# Fitting a minibinder to a phage structural protein

A histidine sits on an exposed strand of our target, with acidic side chains nearby and a pair of tyrosines on a neighbouring helix. The target is a virion structural protein from an unclassified Caudoviricetes phage, possibly just one domain of it.

The target sequence: MYFGNFENEQDVISEFGLTNGELDNATILFAWYEYEDYSGSAFVLFERDGKYYEVHGSHCSCYGLSPGSGGDNQWDPEECSVESLKKTTQNSYYLHGVRPAWEKFLASLDEQVKS

Our starting minibinder, 73 residues long: GKRYIYFILEYEHKGELYEIREEVEVEEDGDPVEVVRKDFDKIYEELINLGVSKKSMMDVIHQFNEVIKELRQ

This is the structural model for those sequences.
Amino acid sequence: MYFGNFENEQDVISEFGLTNGELDNATILFAWYEYEDYSGSAFVLFERDGKYYEVHGSHCSCYGLSPGSGGDNQWDPEECSVESLKKTTQNSYYLHGVRPAWEKFLASLDEQVKS
Amino acid sequence: GKRYIYFILEYEHKGELYEIREEVEVEEDGDPVEVVRKDFDKIYEELINLGVSKKSMMDVIHQFNEVIKELRQ
Repeated sequence: MYFGNFENEQDVISEFGLTNGELDNATILFAWYEYEDYSGSAFVLFERDGKYYEVHGSHCSCYGLSPGSGGDNQWDPEECSVESLKKTTQNSYYLHGVRPAWEKFLASLDEQVKS
Repeated sequence: GKRYIYFILEYEHKGELYEIREEVEVEEDGDPVEVVRKDFDKIYEELINLGVSKKSMMDVIHQFNEVIKELRQ
């Protein structure tokens, strides 16, 4: 599921500047990139080897989620769970633009994990 | 005359909630988006330097994008 400035997996790859196979054997489950002028925030949830990973990025420059001046990109996956996602995203502002879709997806994921 | 743009940004840092209250002066013929953006760029860098978490920075960005959208209406 892709939202905002992410329309597909390739958009995630290009925006984060992923050139080292960071999504090899991974399945993107939910991707949201809110971008206005030069500032944005990005949230990606993916699954790899039976585990869930979340990625958070933000920027206040036209270089976006990947630096134009030689720094590292913002791709820093952290392992998470459905339960941790419920707690950490309950009141997040950055999901406001996709809140109904996120809640529906999370509920579906929760049901899948319990079954 | 001069215009003043007011906005509030909320963020969490080390388990505490903070509020940033900004008053930005814009010249009568000035572009309010451009001036407010300059002010926010400074704030963003200050929060990065303070070590504010990625999740909190995303919340700050969302709130600022809402400010920009309102200025363009």

Every structure and outcome here is computed, not measured.

That histidine is H56, and the binder meets the surface around it mainly with two helices. Each step is compared with the working design, the best so far. The residues we change are always the binder's, and the partners they touch are the target's.

## K to Y at position 54

K54, on the second helix, rests against H56 and hydrogen-bonds to the Q74 backbone. Tyrosine is predicted to destabilize the complex, so lysine stays. No reliable pose emerges; perhaps a neutral ring suits this acidic neighbourhood poorly.

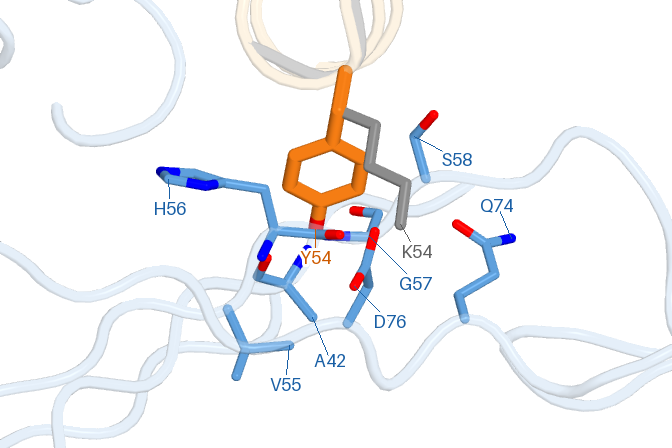
K to Y at position 54, overlaid on the earlier pose near H56, Q74 and D76, with the old side chain gray, the new orange and target residues blue. Only one of the repeated predictions is pictured each time, with dashes for its possible hydrogen bonds; a bond that most other predictions lack is treated as absent in the text.

## K to R at position 55, I to V at position 61

Along the same helix, K55 pairs with E54 and touches H56, while I61 lies over S39, G40 and S41. Together the changes are predicted to stabilize the complex greatly, and both enter the working design. R55 keeps the salt bridge and packs against T88 and Y94; V61 keeps isoleucine's partners. Arginine's reach may help, but we cannot divide the credit.

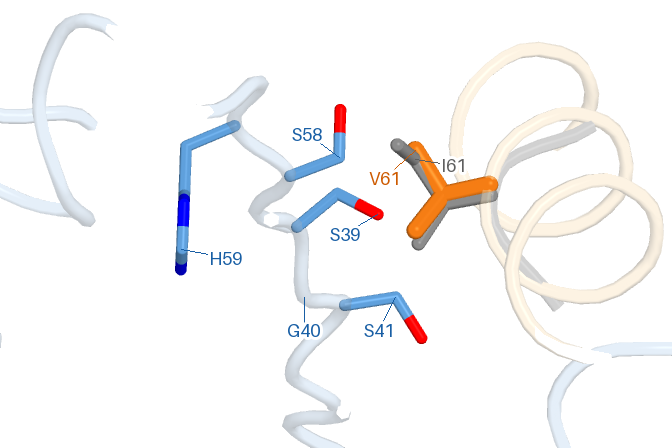
I to V at position 61, beside S39, G40 and S41.

## Y to F at position 44

Y44, on the first helix, covers S58, H59 and C60, hydrogen-bonding to S58 and the H59 backbone. Predicted stability is essentially unchanged, and we keep tyrosine. Phenylalanine preserves the packing without those bonds, suggesting that the ring matters more than the hydroxyl.

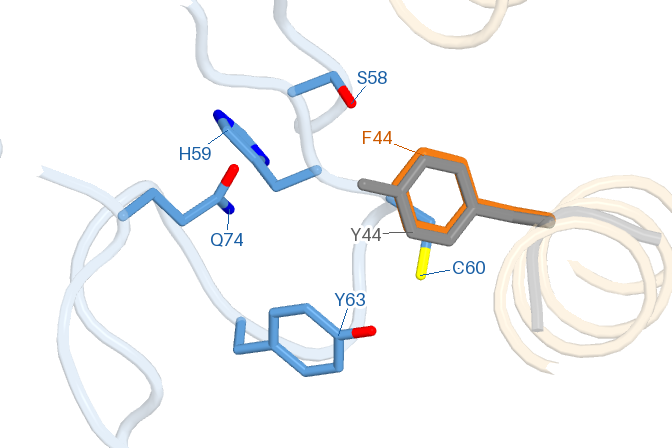
Y to F at position 44, beside S58, H59 and C60.

## F to Y at position 40, K to E at position 69

F40, on the first helix, touches C60, and K69, on the second, leans on E36. This pair is predicted to destabilize the complex severely and is dropped. The pose is uncertain, though glutamate beside E36 could plausibly cause repulsion.

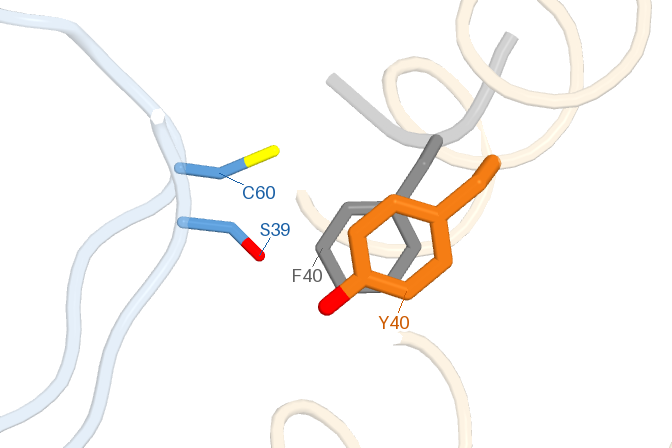
F to Y at position 40, near S39 and C60.

## R to L at position 37, Y to W at position 44

In the current model, the first helix's R37 packs against Y38 and S61, and Y44 still covers S58 through C60. The prediction is a destabilized complex, so we keep neither. L37 retains only Y38, while W44 packs as before but loses the backbone bonds. Either those losses or the missing charge near D37 could matter.

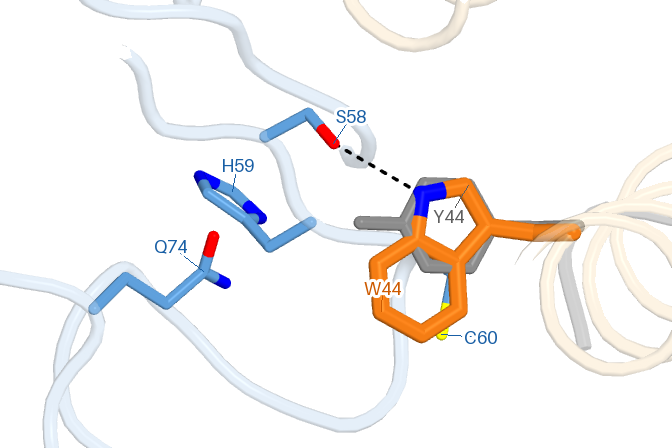
Y to W at position 44, beside S58, H59 and C60.

## K to R at position 54

Besides touching H56 and Q74, K54 now forms a salt bridge with D76. Arginine is predicted to stabilize the complex and joins the working design. It keeps H56 and the bridge, and both packs against and hydrogen-bonds to Q74. Its broad, flat guanidinium group probably spans these partners better.

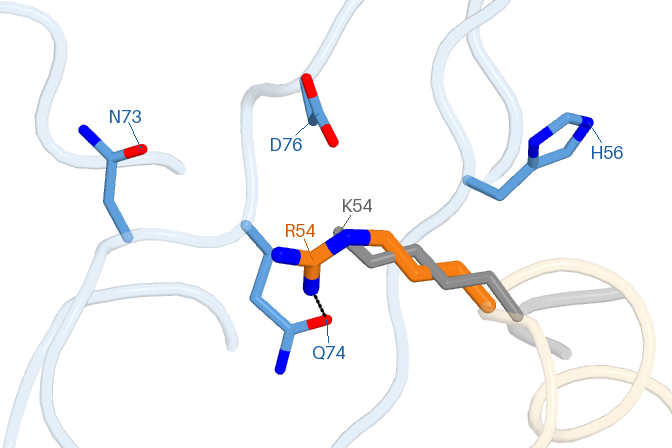
K to R at position 54, among H56, Q74 and D76.

## R to W at position 37, R to Y at position 54

R37 here bridges to D37 and hydrogen-bonds to S39 and the E36 backbone; R54 holds H56, Q74 and D76. The two aromatics are predicted to destabilize the complex sharply, and we discard them. No dependable pose remains, but neither ring can replace a salt bridge.

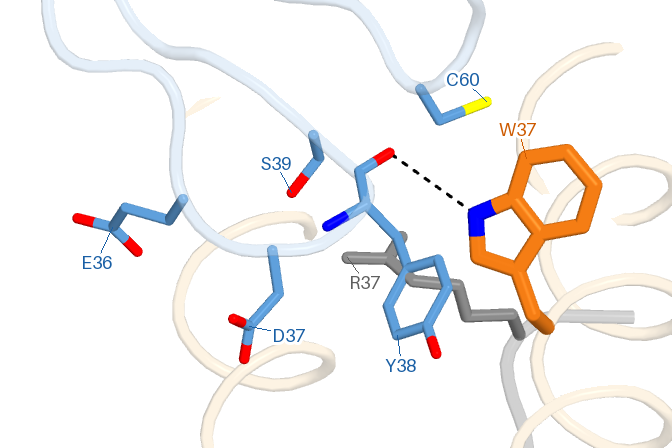
R to W at position 37, beside E36, D37, Y38 and S39.

## M to E at position 57, D to M at position 59

On the second helix, M57 only grazes S58, whereas D59 hydrogen-bonds to the backbone of Y93 and Y94. A large destabilization is predicted, and the working design stands. The pose is unresolved. Methionine is a poor substitute for those bonds, and glutamate adds charge against an acidic target, so either may contribute.

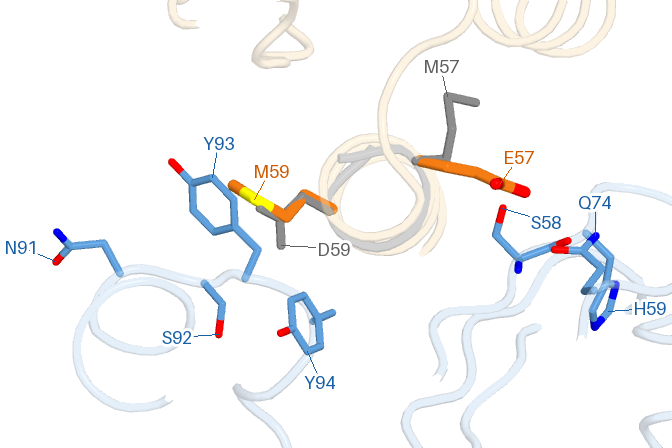
M to E at position 57 and D to M at position 59, overlaid on the earlier pose near S58, Y93 and Y94.

## R to K at position 54, R to Y at position 55

These arginines pair with D76 and E54 respectively, and both touch H56. Replacing them is predicted to destabilize the complex greatly, so both stay. K54 keeps its bridge but loses Q74; Y55 trades its bridge for a hydrogen bond and loses Y94. Lysine alone made a smaller difference earlier, so tyrosine probably adds to the cost.

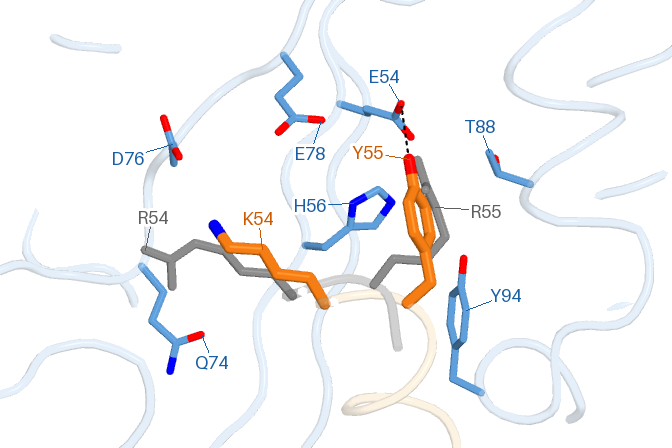
R to K at position 54 and R to Y at position 55, near E54, H56, D76 and Y94.

## Y to Q at position 44, R to F at position 72

Y44 lies across S58 through C60, and R72, ending the second helix, bridges to E36 and D37. We get a strong predicted destabilization and keep neither change. The model cannot settle on a pose; losing the ring, the charge or both may explain it.

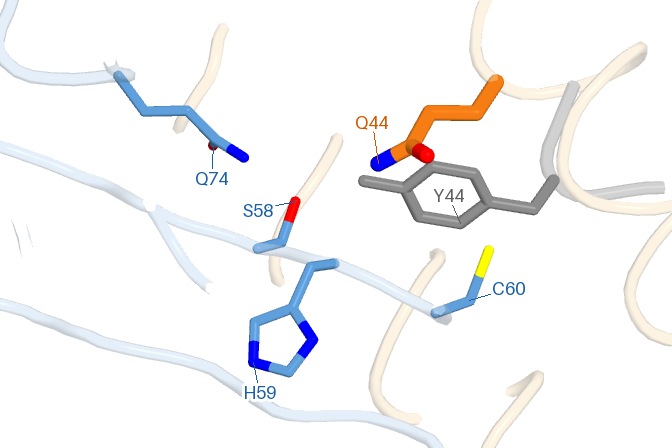
Y to Q at position 44, near S58, H59 and C60.

## Y to H at position 44, M to Q at position 58

Y44 has the same partners, and M58, on the second helix, contacts S41 through F43, H56, G57 and Y94. The pair is predicted to destabilize the complex heavily and is set aside. Lacking a trustworthy pose, we can only suspect that these spots dislike more polar side chains.

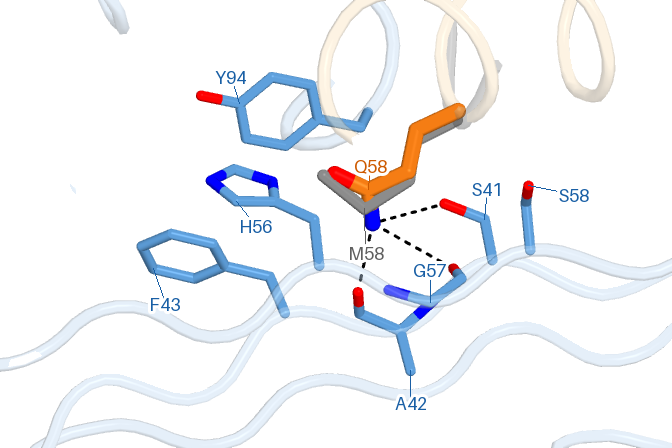
M to Q at position 58, near S41, F43, H56 and Y94.

## R to Q at position 55

R55 pairs with E54 and packs against H56, T88 and Y94. Glutamine alone is predicted to destabilize the complex severely, so arginine remains. There is no convincing pose, but a shorter, neutral side chain presumably gives up both the salt bridge and the reach.

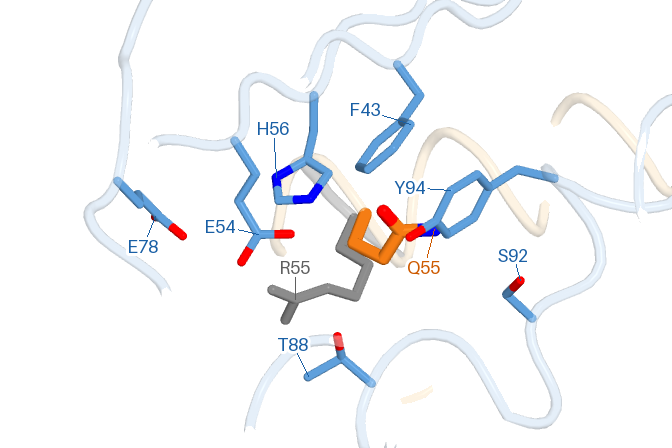
R to Q at position 55, overlaid on the earlier pose near E54, H56, T88 and Y94.

## M to A at position 58, H to Y at position 62

M58 lies between S41, H56 and Y94. A turn along, H62 hydrogen-bonds to E34 and touches Y93, Y94 and H96. The combination is predicted to stabilize the complex, and we adopt both. A58 sheds methionine's packing and bonds to S41 through its own backbone. Y62 keeps the aromatic partners and bonds to the G97 backbone, while the binder's K69 now pairs with E34. The helix may sit more snugly, though neither change is tested alone.

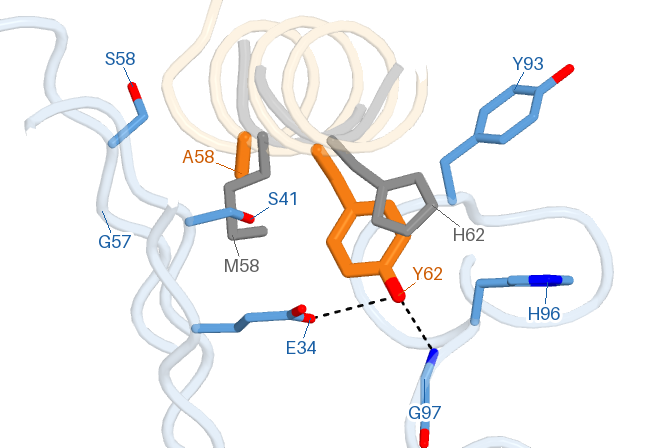
M to A at position 58 and H to Y at position 62, near S41, Y93, H96 and G97.

## R to K at position 37, R to K at position 72

Both arginines engage E36 and D37, and R37 also reaches Y38 and S39. The lysines are predicted to destabilize the complex and are not kept. The salt bridges survive, but K37 loses Y38 and its hydrogen bonds, hinting that charge alone is insufficient.

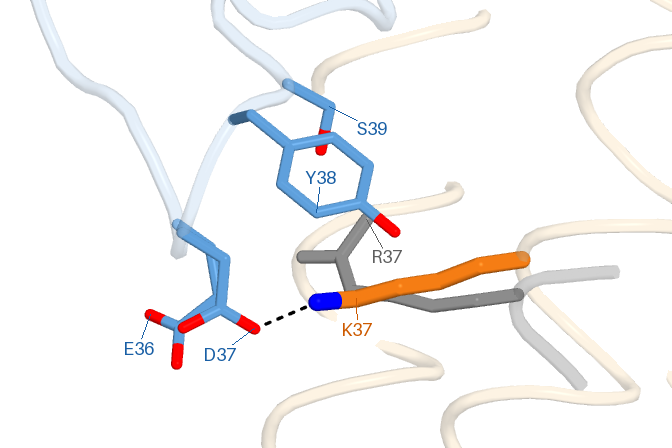
R to K at position 37, beside E36, D37, Y38 and S39.

## R to H at position 55, R to T at position 72

R55 bridges to E54, and R72 to E36 and D37. The predicted destabilization is large, so both arginines remain. H55 touches only H56, T72 finds no lasting partner, and the binder's R37 lets go of D37. The lost charge pairs are the likely cause.

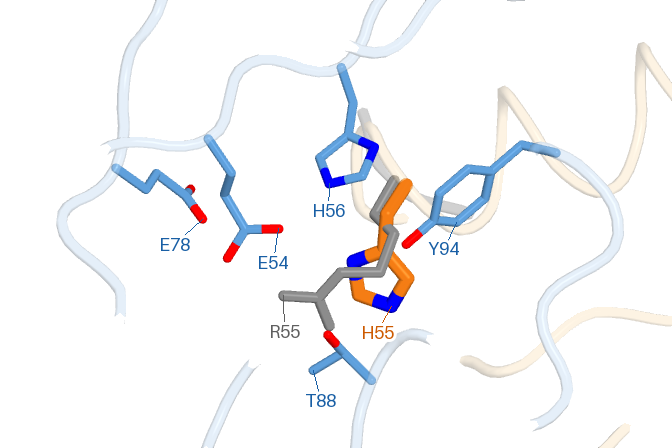
R to H at position 55, near E54, H56, T88 and Y94.

## D to Q at position 59

D59 packs against Y93 and Y94 and hydrogen-bonds to their backbone. Glutamine is predicted to destabilize the complex, and aspartate stays. Q59 keeps those contacts and adds S92, so contacts alone do not explain the result. A short carboxylate may simply suit this backbone better.

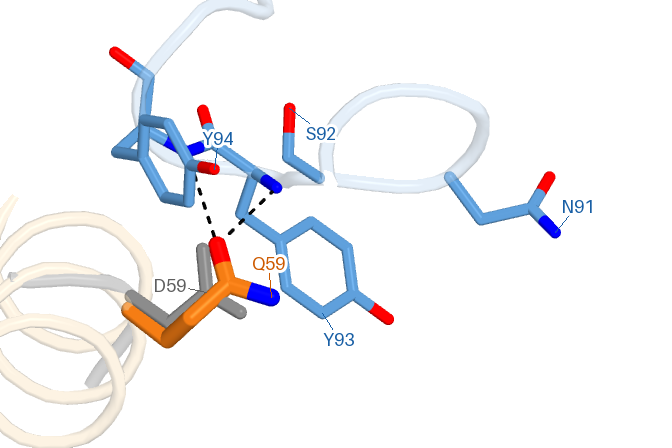
D to Q at position 59, beside S92, Y93 and Y94.

## A to Y at position 58, K to N at position 69

A58 bonds to S41 through its backbone, and K69 pairs with E34 while touching E36. These changes are predicted to destabilize the complex greatly, and we drop them. No credible pose appears; tyrosine may crowd the strands, and asparagine cannot form the salt bridge.

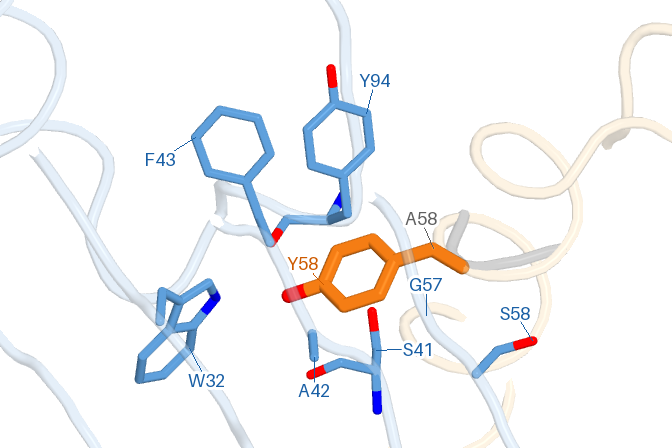
A to Y at position 58, overlaid on the earlier pose near S41, F43 and Y94.

## Y to E at position 44, R to T at position 54

Y44 bonds to S58 and covers H59 and C60, while R54 spans H56, Q74 and D76. The complex is predicted to be strongly destabilized, so the working design holds. E44 keeps only C60, and T54 merely brushes H56. Both probably forfeit too much contact.

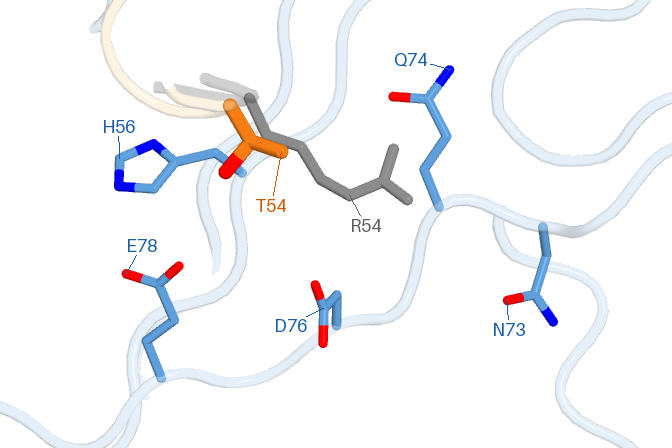
R to T at position 54, near H56, Q74 and D76.

## What this target wants

The best design carries R54, R55, A58, V61 and Y62. It is predicted, with a confident pose, to form a far more stable complex than the start.

Its sequence: GKRYIYFILEYEHKGELYEIREEVEVEEDGDPVEVVRKDFDKIYEELINLGVSRRSMADVVYQFNEVIKELRQ

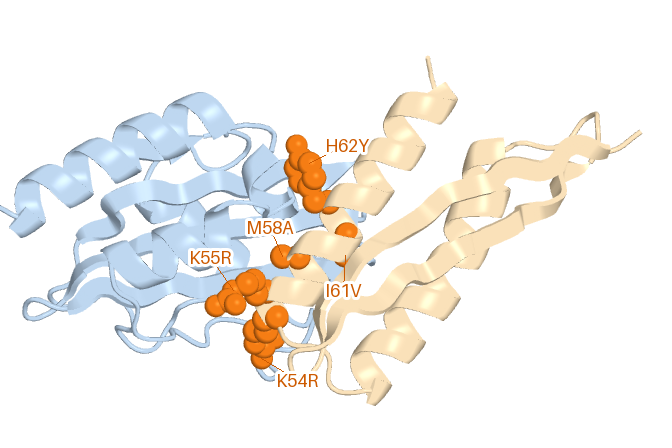
The final complex, with the target pale blue, the binder pale orange and side chains that differ from the start as orange spheres.

The predictions favor arginine at binder positions 54 and 55, flanking the target's H56 and pairing with D76 and E54. They favor aspartate at 59 against the Y93 and Y94 backbone, and tyrosine or phenylalanine at 44 over H59 and C60.

Paired changes give less certain support for small side chains at 58 and 61, tyrosine at 62 beside Y93 and H96, and arginine at 37 and 72 with lysine at 69 along the acidic stretch from E34 to D37.

The predictions argue against neutralizing or reversing those positive charges, putting small polar groups at 44, or placing a bulky ring at 58.